Mutating a minibinder against a DUF551 domain

The surface this binder covers is a patch of loops and short stretches of strand on a DUF551 domain-containing protein from Hyphomicrobiales. Acidic side chains lie there among polar and nonpolar ones, and the 75-residue minibinder meets them mainly with a helix and neighbouring strands.

Target sequence: MDEQKKLALISRMGALQKYNGGVAPLTMPLVTLEEYFDGAEGEAGLLCNSPEALNNDTVLATFQSIRKRPEVHDVRIAIVQCDDGEWPFSDKVVITTRVSEEHVTGWLPSGFEPDETWEGDVDHLPAEQVEIPAGYRKLWLWYD

Starting binder sequence: GERVKIVSLRLPDGEEVEGEVRYRFRERGKAEILDVSLWPPDDPENRVFIPAADMPLWLIYQTKKRLQAKIRAEQ

In silico complex, binder last:
């Protein structure tokens, strides 16, 4: 893990709150794929419980490929926890897209199946605002 | 079915502990954490047992990461 890049990612985030011994953002930052993975050196935890033993380079490349699709405006990573000495943790991907959940999940290769999906924001999971072009919406993917 | 790995965990006060993580693989191959037992390395008789339903989110996230790293290192 690159310590300076970790500190840069943490400083990207807004106010942090200690709770139950952890450190969590009050509002989930929605960071770019590159912000989340650059300098993690295999310590980014997104999809760590996948049955396919995915490495960080594979996860990054897969979502970069999805971001390049004409139906996709952007792909972001929602940060949920920042423990001391750890790379910031995420279990959620946000895809800004004009097509249905079924189309998007159909793009996902083996090992990338989310455990839950939903559209739009939910009140108990406040997240950083991002650009949503007309006709687009946020699709959330959650990984257990 | 049930499996066990021992991982190092860091408590919120910065204390390092050992964690015995009991888990199983679900039908799709994902690990499901069942419980964790924590103890300080210099006092292993001082154990705290925490079932998955009582684990706070920070412990769930840290345990998930450390368990997966341990599973892959021991493959």

Every structure and effect on binding here is a computed estimate, not a measurement. Each candidate is made from the current lead, initially the starting binder, and compared with it.

1. Problem: Would the R26K, R72D candidate bind less well than the current lead? Solution: Yes, far less well, by prediction. In the lead, strand residue R26 forms salt bridges with target D115 and D144, while helix residue R72 hydrogen-bonds to the backbone of target C48. The candidate has no reliable placement. Shortening one arginine and reversing the other's charge could each contribute.

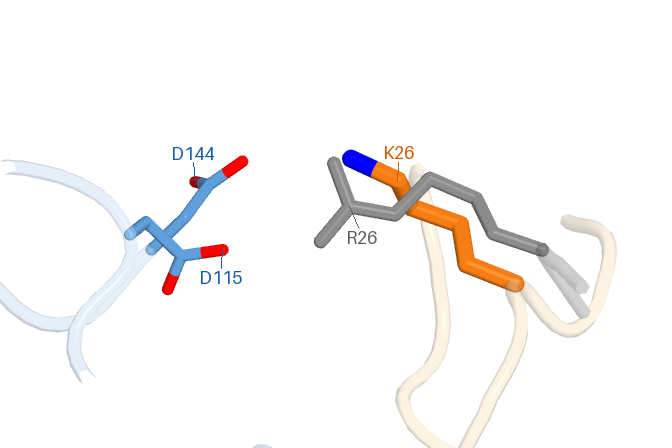
R26K is laid onto the earlier pose beside target D115 and D144, with the old side chain gray, the new one orange and target residues blue. In every panel, a dashed line is a polar contact in that particular model; some don't hold up in repeat predictions, and the text doesn't count them.

2. Problem: Is Q68E with R72K a predicted improvement? Solution: No, it is a large step backward. The binder's Q68, on the helix, rests against target C48 and N49 and hydrogen-bonds to N49. Glutamate brings negative charge toward an acidic surface, and lysine lacks arginine's broad hydrogen-bonding head. Either may explain why no dependable pose emerges.

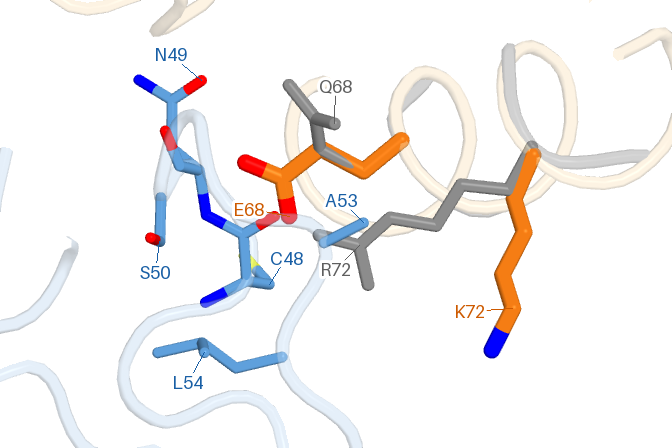
R72K and Q68E are laid onto the earlier pose near target C48, N49, S50 and A53.

3. Problem: Would W58Q with K64E make a stronger or a weaker candidate? Solution: Weaker, the prediction suggests. On the lead's helix, W58 touches target N20 and K64 pairs with target D144. The candidate sits differently, with Q58 against target Y19 and E64 forming a salt bridge to target K92. Repulsion from D144 may drive the move, though losing the tryptophan could also matter.

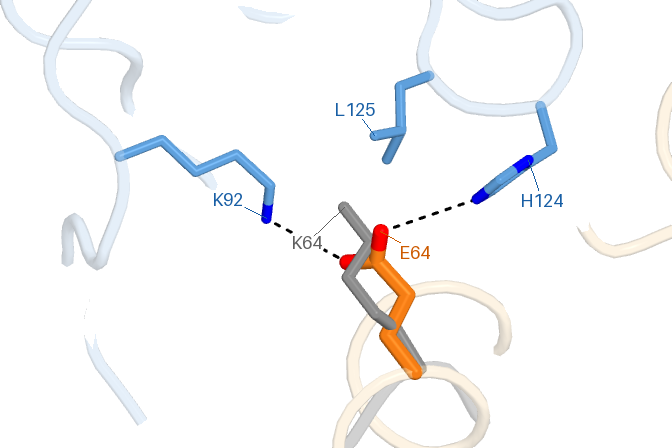
K64E is shown near target K92, H124 and L125, with the old binder laid onto the new pose.

4. Problem: Is K30Y with K65R expected to bind less well than the lead? Solution: Yes, much less well. Strand residue K30 lies along target N49 and P51 and pairs with target D115, while helix residue K65 pairs with target E86. No trustworthy pose remains. Tyrosine cannot supply the salt bridge, but arginine's larger head may share the blame.

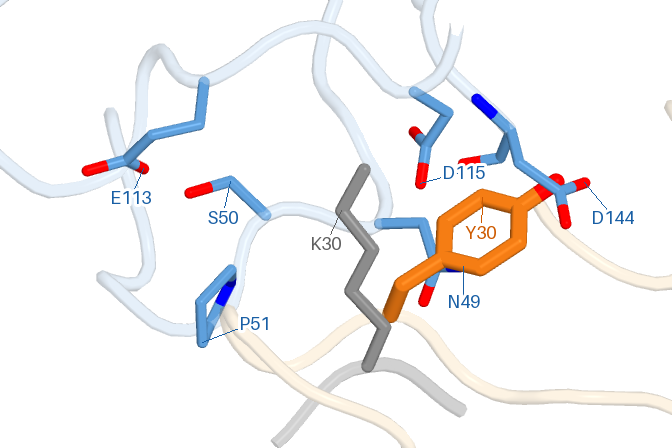
K30Y is laid onto the earlier pose among target N49, P51, D115 and D144.

5. Problem: Does L57E with Y61N improve on the lead? Solution: Yes, it is a predicted improvement and becomes the current lead. On the helix, Y61 lies against target V80, Q81 and F89; N61 keeps the latter two and adds a hydrogen bond to Q81. L57 only grazes Q81, and E57 sits near target D91, a like charge. The binder's R10 also gains target G21 and D84, and its Q62 gains D83. Perhaps the smaller amide seats the helix well enough to outweigh the repulsion, but neither mutation is tested alone.

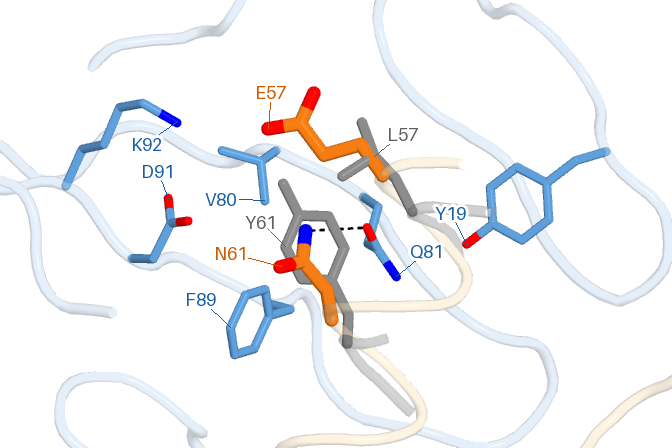
Y61N and L57E are shown near target V80, Q81, F89 and D91.

6. Problem: Would K64H with R72Y be stronger or weaker? Solution: Far weaker, as modelled. The lead's K64 pairs with target D144, and its R72 now hydrogen-bonds to the backbones of target C48 and S50. The candidate cannot be placed with confidence, plausibly because mostly neutral rings replace long, positive side chains.

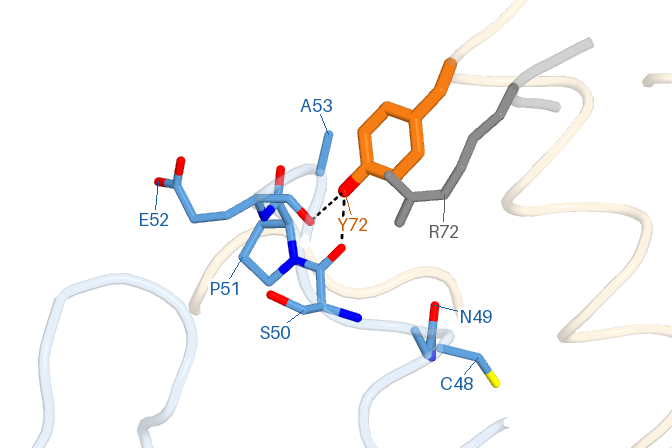
R72Y is shown beside the target loop from C48 to A53.

7. Problem: Would N61S with K65R bind less well? Solution: Yes, the predicted loss is large. S61 still hydrogen-bonds to target Q81 but no longer nestles against it. The lead's K65 bridges target D83 and E86 and touches F89; R65 keeps E86 but trades the others for C48. The binder's R10 loses its contacts too. Keeping a charge and a hydrogen bond apparently does not ensure the same fit.

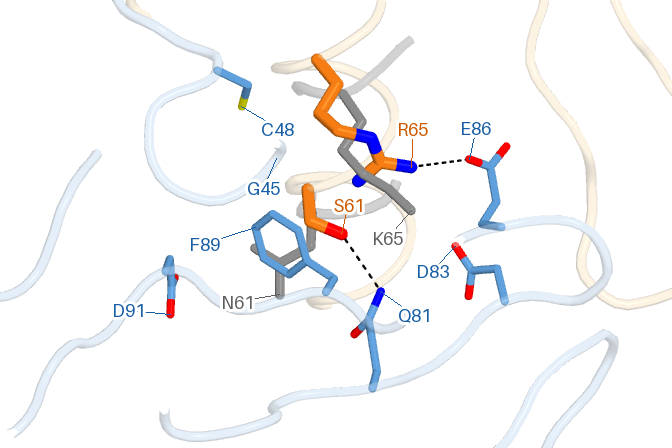
K65R and N61S are shown with target C48, Q81, D83, E86 and F89.

8. Problem: Is G14A with Q68E an improvement? Solution: No, it is computed to be a major step backward. Strand residue G14 just brushes target N20 and G21, while Q68 hydrogen-bonds to target N49. The pose becomes uncertain. A second setback involving Q68E casts suspicion on its negative charge, although alanine could also strain a backbone suited to glycine.

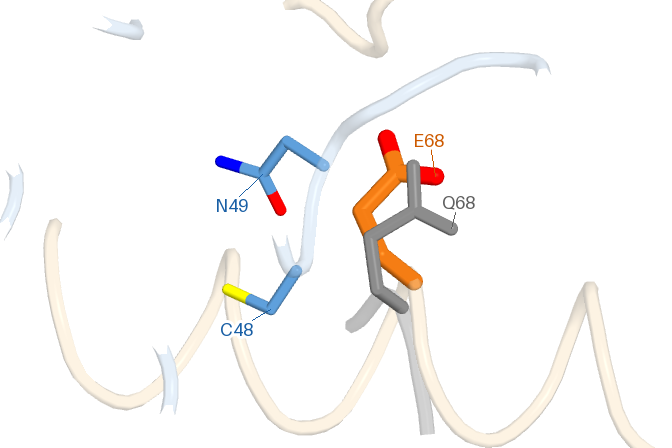
Q68E is shown beside target C48 and N49.

9. Problem: Would Q62H with R72F be a stronger or a weaker candidate? Solution: Weaker, it seems from the model. On the helix, Q62 rests on target D83, which H62 only skims. F72 lies against target E52 and A53 but cannot make arginine's hydrogen bonds to the loop backbone. A new salt bridge from binder R28 to target D115 apparently does not compensate.

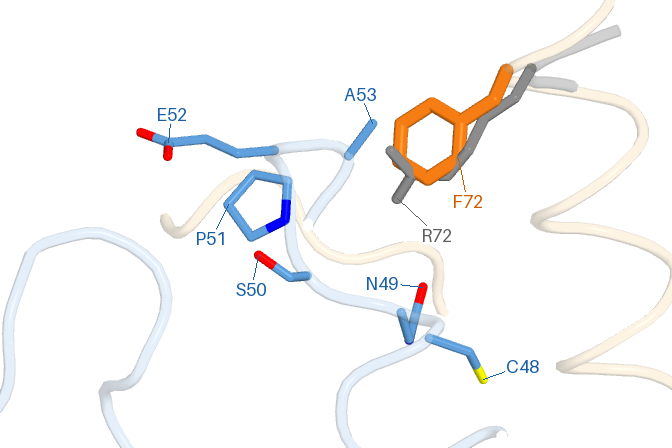
R72F is shown near target C48, S50, E52 and A53.

10. Problem: Is R26H with Q68K predicted to bind less well? Solution: Yes, less well. H26 makes no lasting contact where R26 pairs with target D115 and D144. K68 stays against target C48 and N49, exchanging the hydrogen bond to N49 for one to the backbone of target S50. The missing salt bridges look the likelier cost.

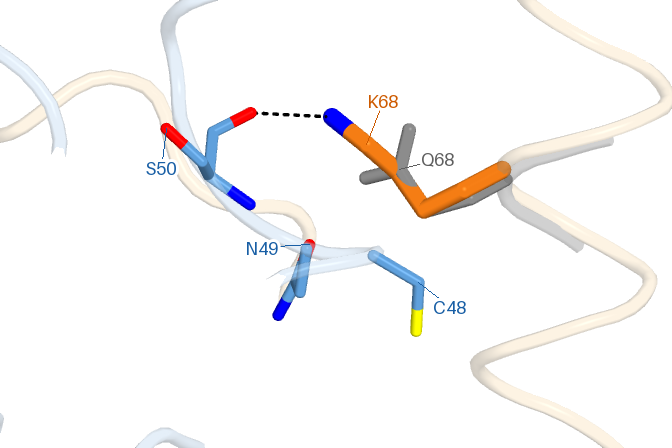
Q68K is shown with target C48, N49 and S50.

11. Problem: Does K64N with K65W improve on the lead? Solution: No, predicted binding falls sharply. These adjacent helix lysines reach different acids: K64 meets target D144, and K65 meets target D83 and E86. Neither replacement is charged, which probably explains why the model finds no convincing pose.

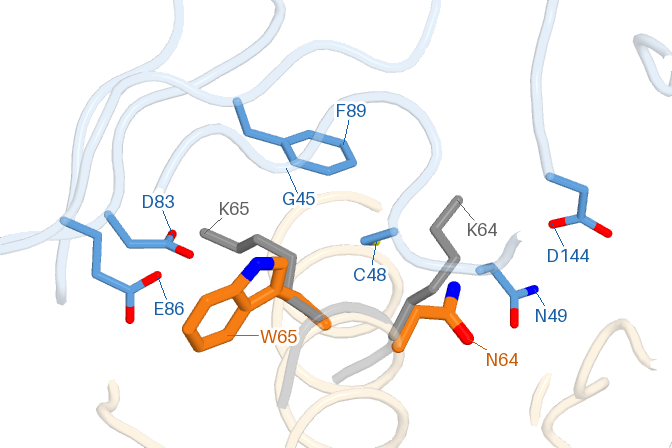
K65W and K64N are laid onto the earlier pose near target D83, E86, F89 and D144.

12. Problem: Would K30Y with K64F be stronger or weaker? Solution: Much weaker, by prediction. The lead's K30 and K64 both touch target N49 and pair with target D115 and D144, respectively. The candidate has no settled position, suggesting that aromatic bulk is a poor substitute for flexible, charged side chains here.

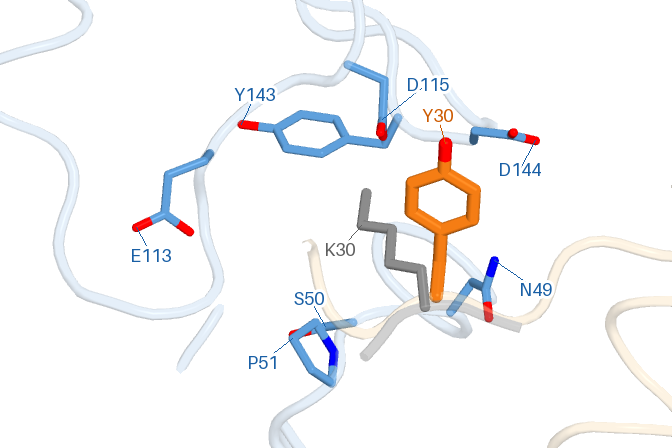
K30Y is laid onto the earlier pose near target N49, D115, Y143 and D144.

13. Problem: Would G14S with N61Y bind less well? Solution: Yes, far less well in the model. S14 loses glycine's faint contact with target N20 and G21. The restored Y61 touches target V80, Q81, F89 and D91, hydrogen-bonding to D91 instead of Q81, and binder E57 is no longer close to D91. These favorable-looking contacts do not explain the drop. The result fits a preference for N61, but replacing G14 could equally be responsible.

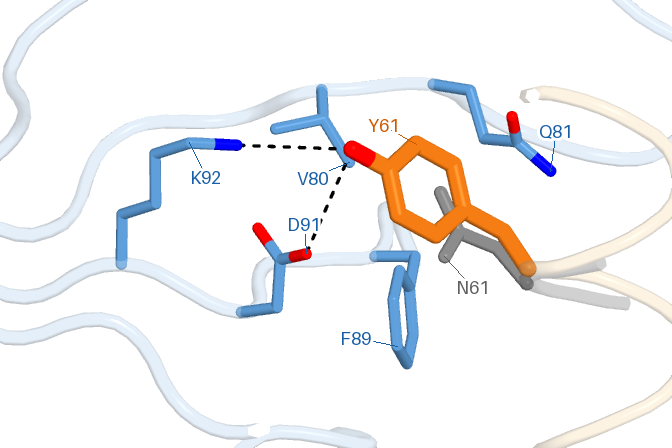
N61Y is shown among target V80, Q81, F89 and D91.

14. Problem: Is G29D with K30Y an improvement? Solution: No, it is a large predicted setback. Strand residue G29 lightly touches target P51, and K30 pairs with target D115. Adding an acid while removing a base probably suits this surface badly, and no credible pose results. K30Y has now fared poorly with three different partners, implicating the loss of this lysine.

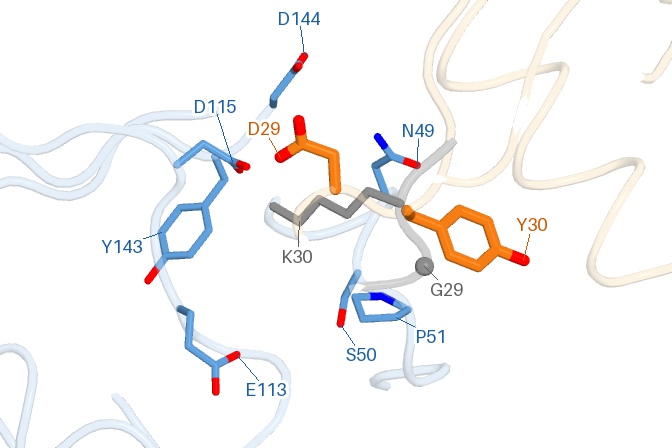
K30Y and G29D are laid onto the earlier pose near target N49, P51, E113 and D115.

15. Problem: Would K5L with Q68M be stronger or weaker? Solution: Stronger, the model suggests, and it becomes the current lead. Position 5, on the first strand, has no consistent target contact either way. M68 stays against target C48 and N49 without glutamine's hydrogen bond, while binder R10 loses target D84 and binder K30 loses target P51. A flexible nonpolar chain may suit this loop, or leucine may help the fold; the contacts cannot decide.

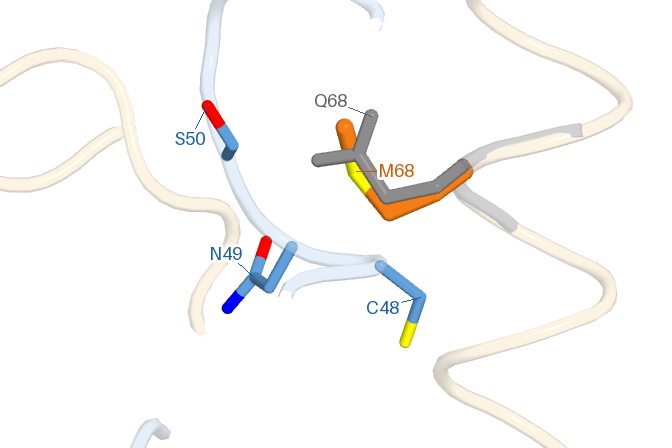
Q68M is shown beside target C48, N49 and S50.

16. Problem: Is E32L with K70A expected to bind less well? Solution: No, it is predicted to bind better and becomes the current lead. Neither strand position 32 nor helix position 70 holds a target contact, before or after. Yet binder M68 gains target S50 and P51, and binder R72 gains target E52. Any benefit is presumably indirect, perhaps through how the helix settles.

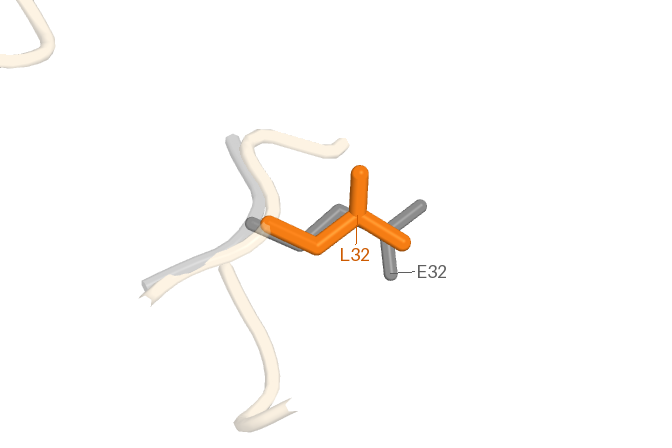
E32L is shown with no target residue close enough to draw.

17. Problem: Does E15Q with P40F improve on the lead? Solution: No, it is predicted to be on par, so the lead stays. Strand position 15 and loop position 40 remain without regular target contacts. Elsewhere, binder P12, W58 and Q62 gain interactions with target G21, V23 and D83, respectively, while binder K65 loses target D83 and F89. These shifts may roughly cancel.

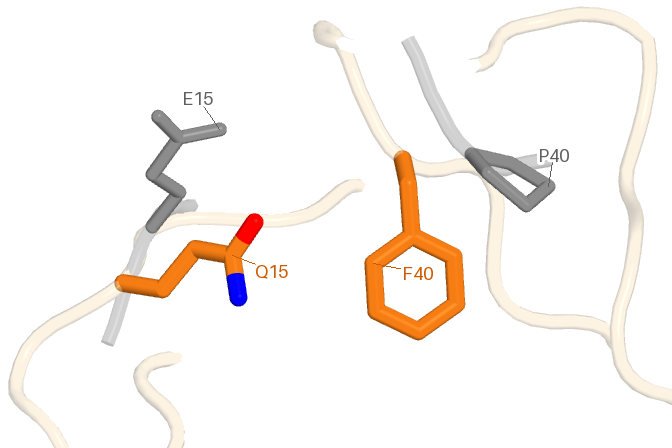
E15Q and P40F are shown with no target residue near enough to draw.

The best design overall is candidate 16, carrying K5L, E32L, L57E, Y61N, Q68M and K70A. It is predicted to bind far better than the starting binder, with a confidently modelled interface.

Final binder sequence: GERVLIVSLRLPDGEEVEGEVRYRFRERGKALILDVSLWPPDDPENRVFIPAADMPEWLINQTKKRLMAAIRAEQ

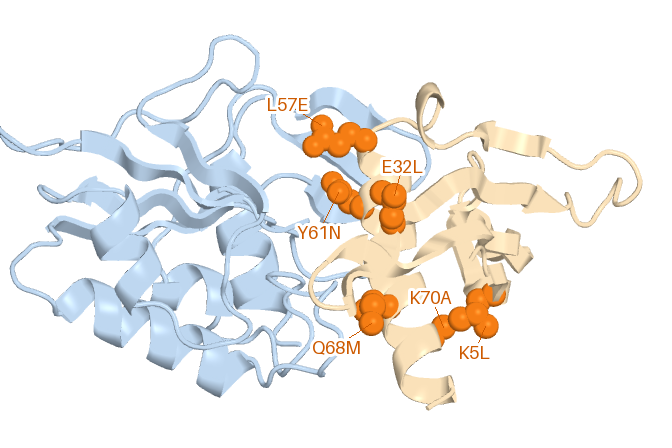
The final complex shows the target in pale blue, the binder in pale orange and side chains that differ from the start as orange spheres.

What does this target want from a binder? The predictions favor long, positive side chains facing its acids: R26 for target D115 and D144, K30 for D115, K64 for D144, and K65 for D83 and E86. Binder R28 and R66 add salt bridges to target E113 and E86. Along the target loop from C48 to A53, they favor nonpolar M68 and the backbone hydrogen bonds of R72, with the backbone of binder A31 holding target N49. Beside target Q81 and F89, they favor a compact amide, N61, with W58 nearby against target Y19.

The predictions discourage acids at binder positions 64, 68 and 72, aromatic replacements for the interface lysines and arginines, and substitutions at G14. Even swaps between lysine and arginine appear only in poorer candidates. Because every mutation comes with a partner, these preferences remain inferences about individual positions.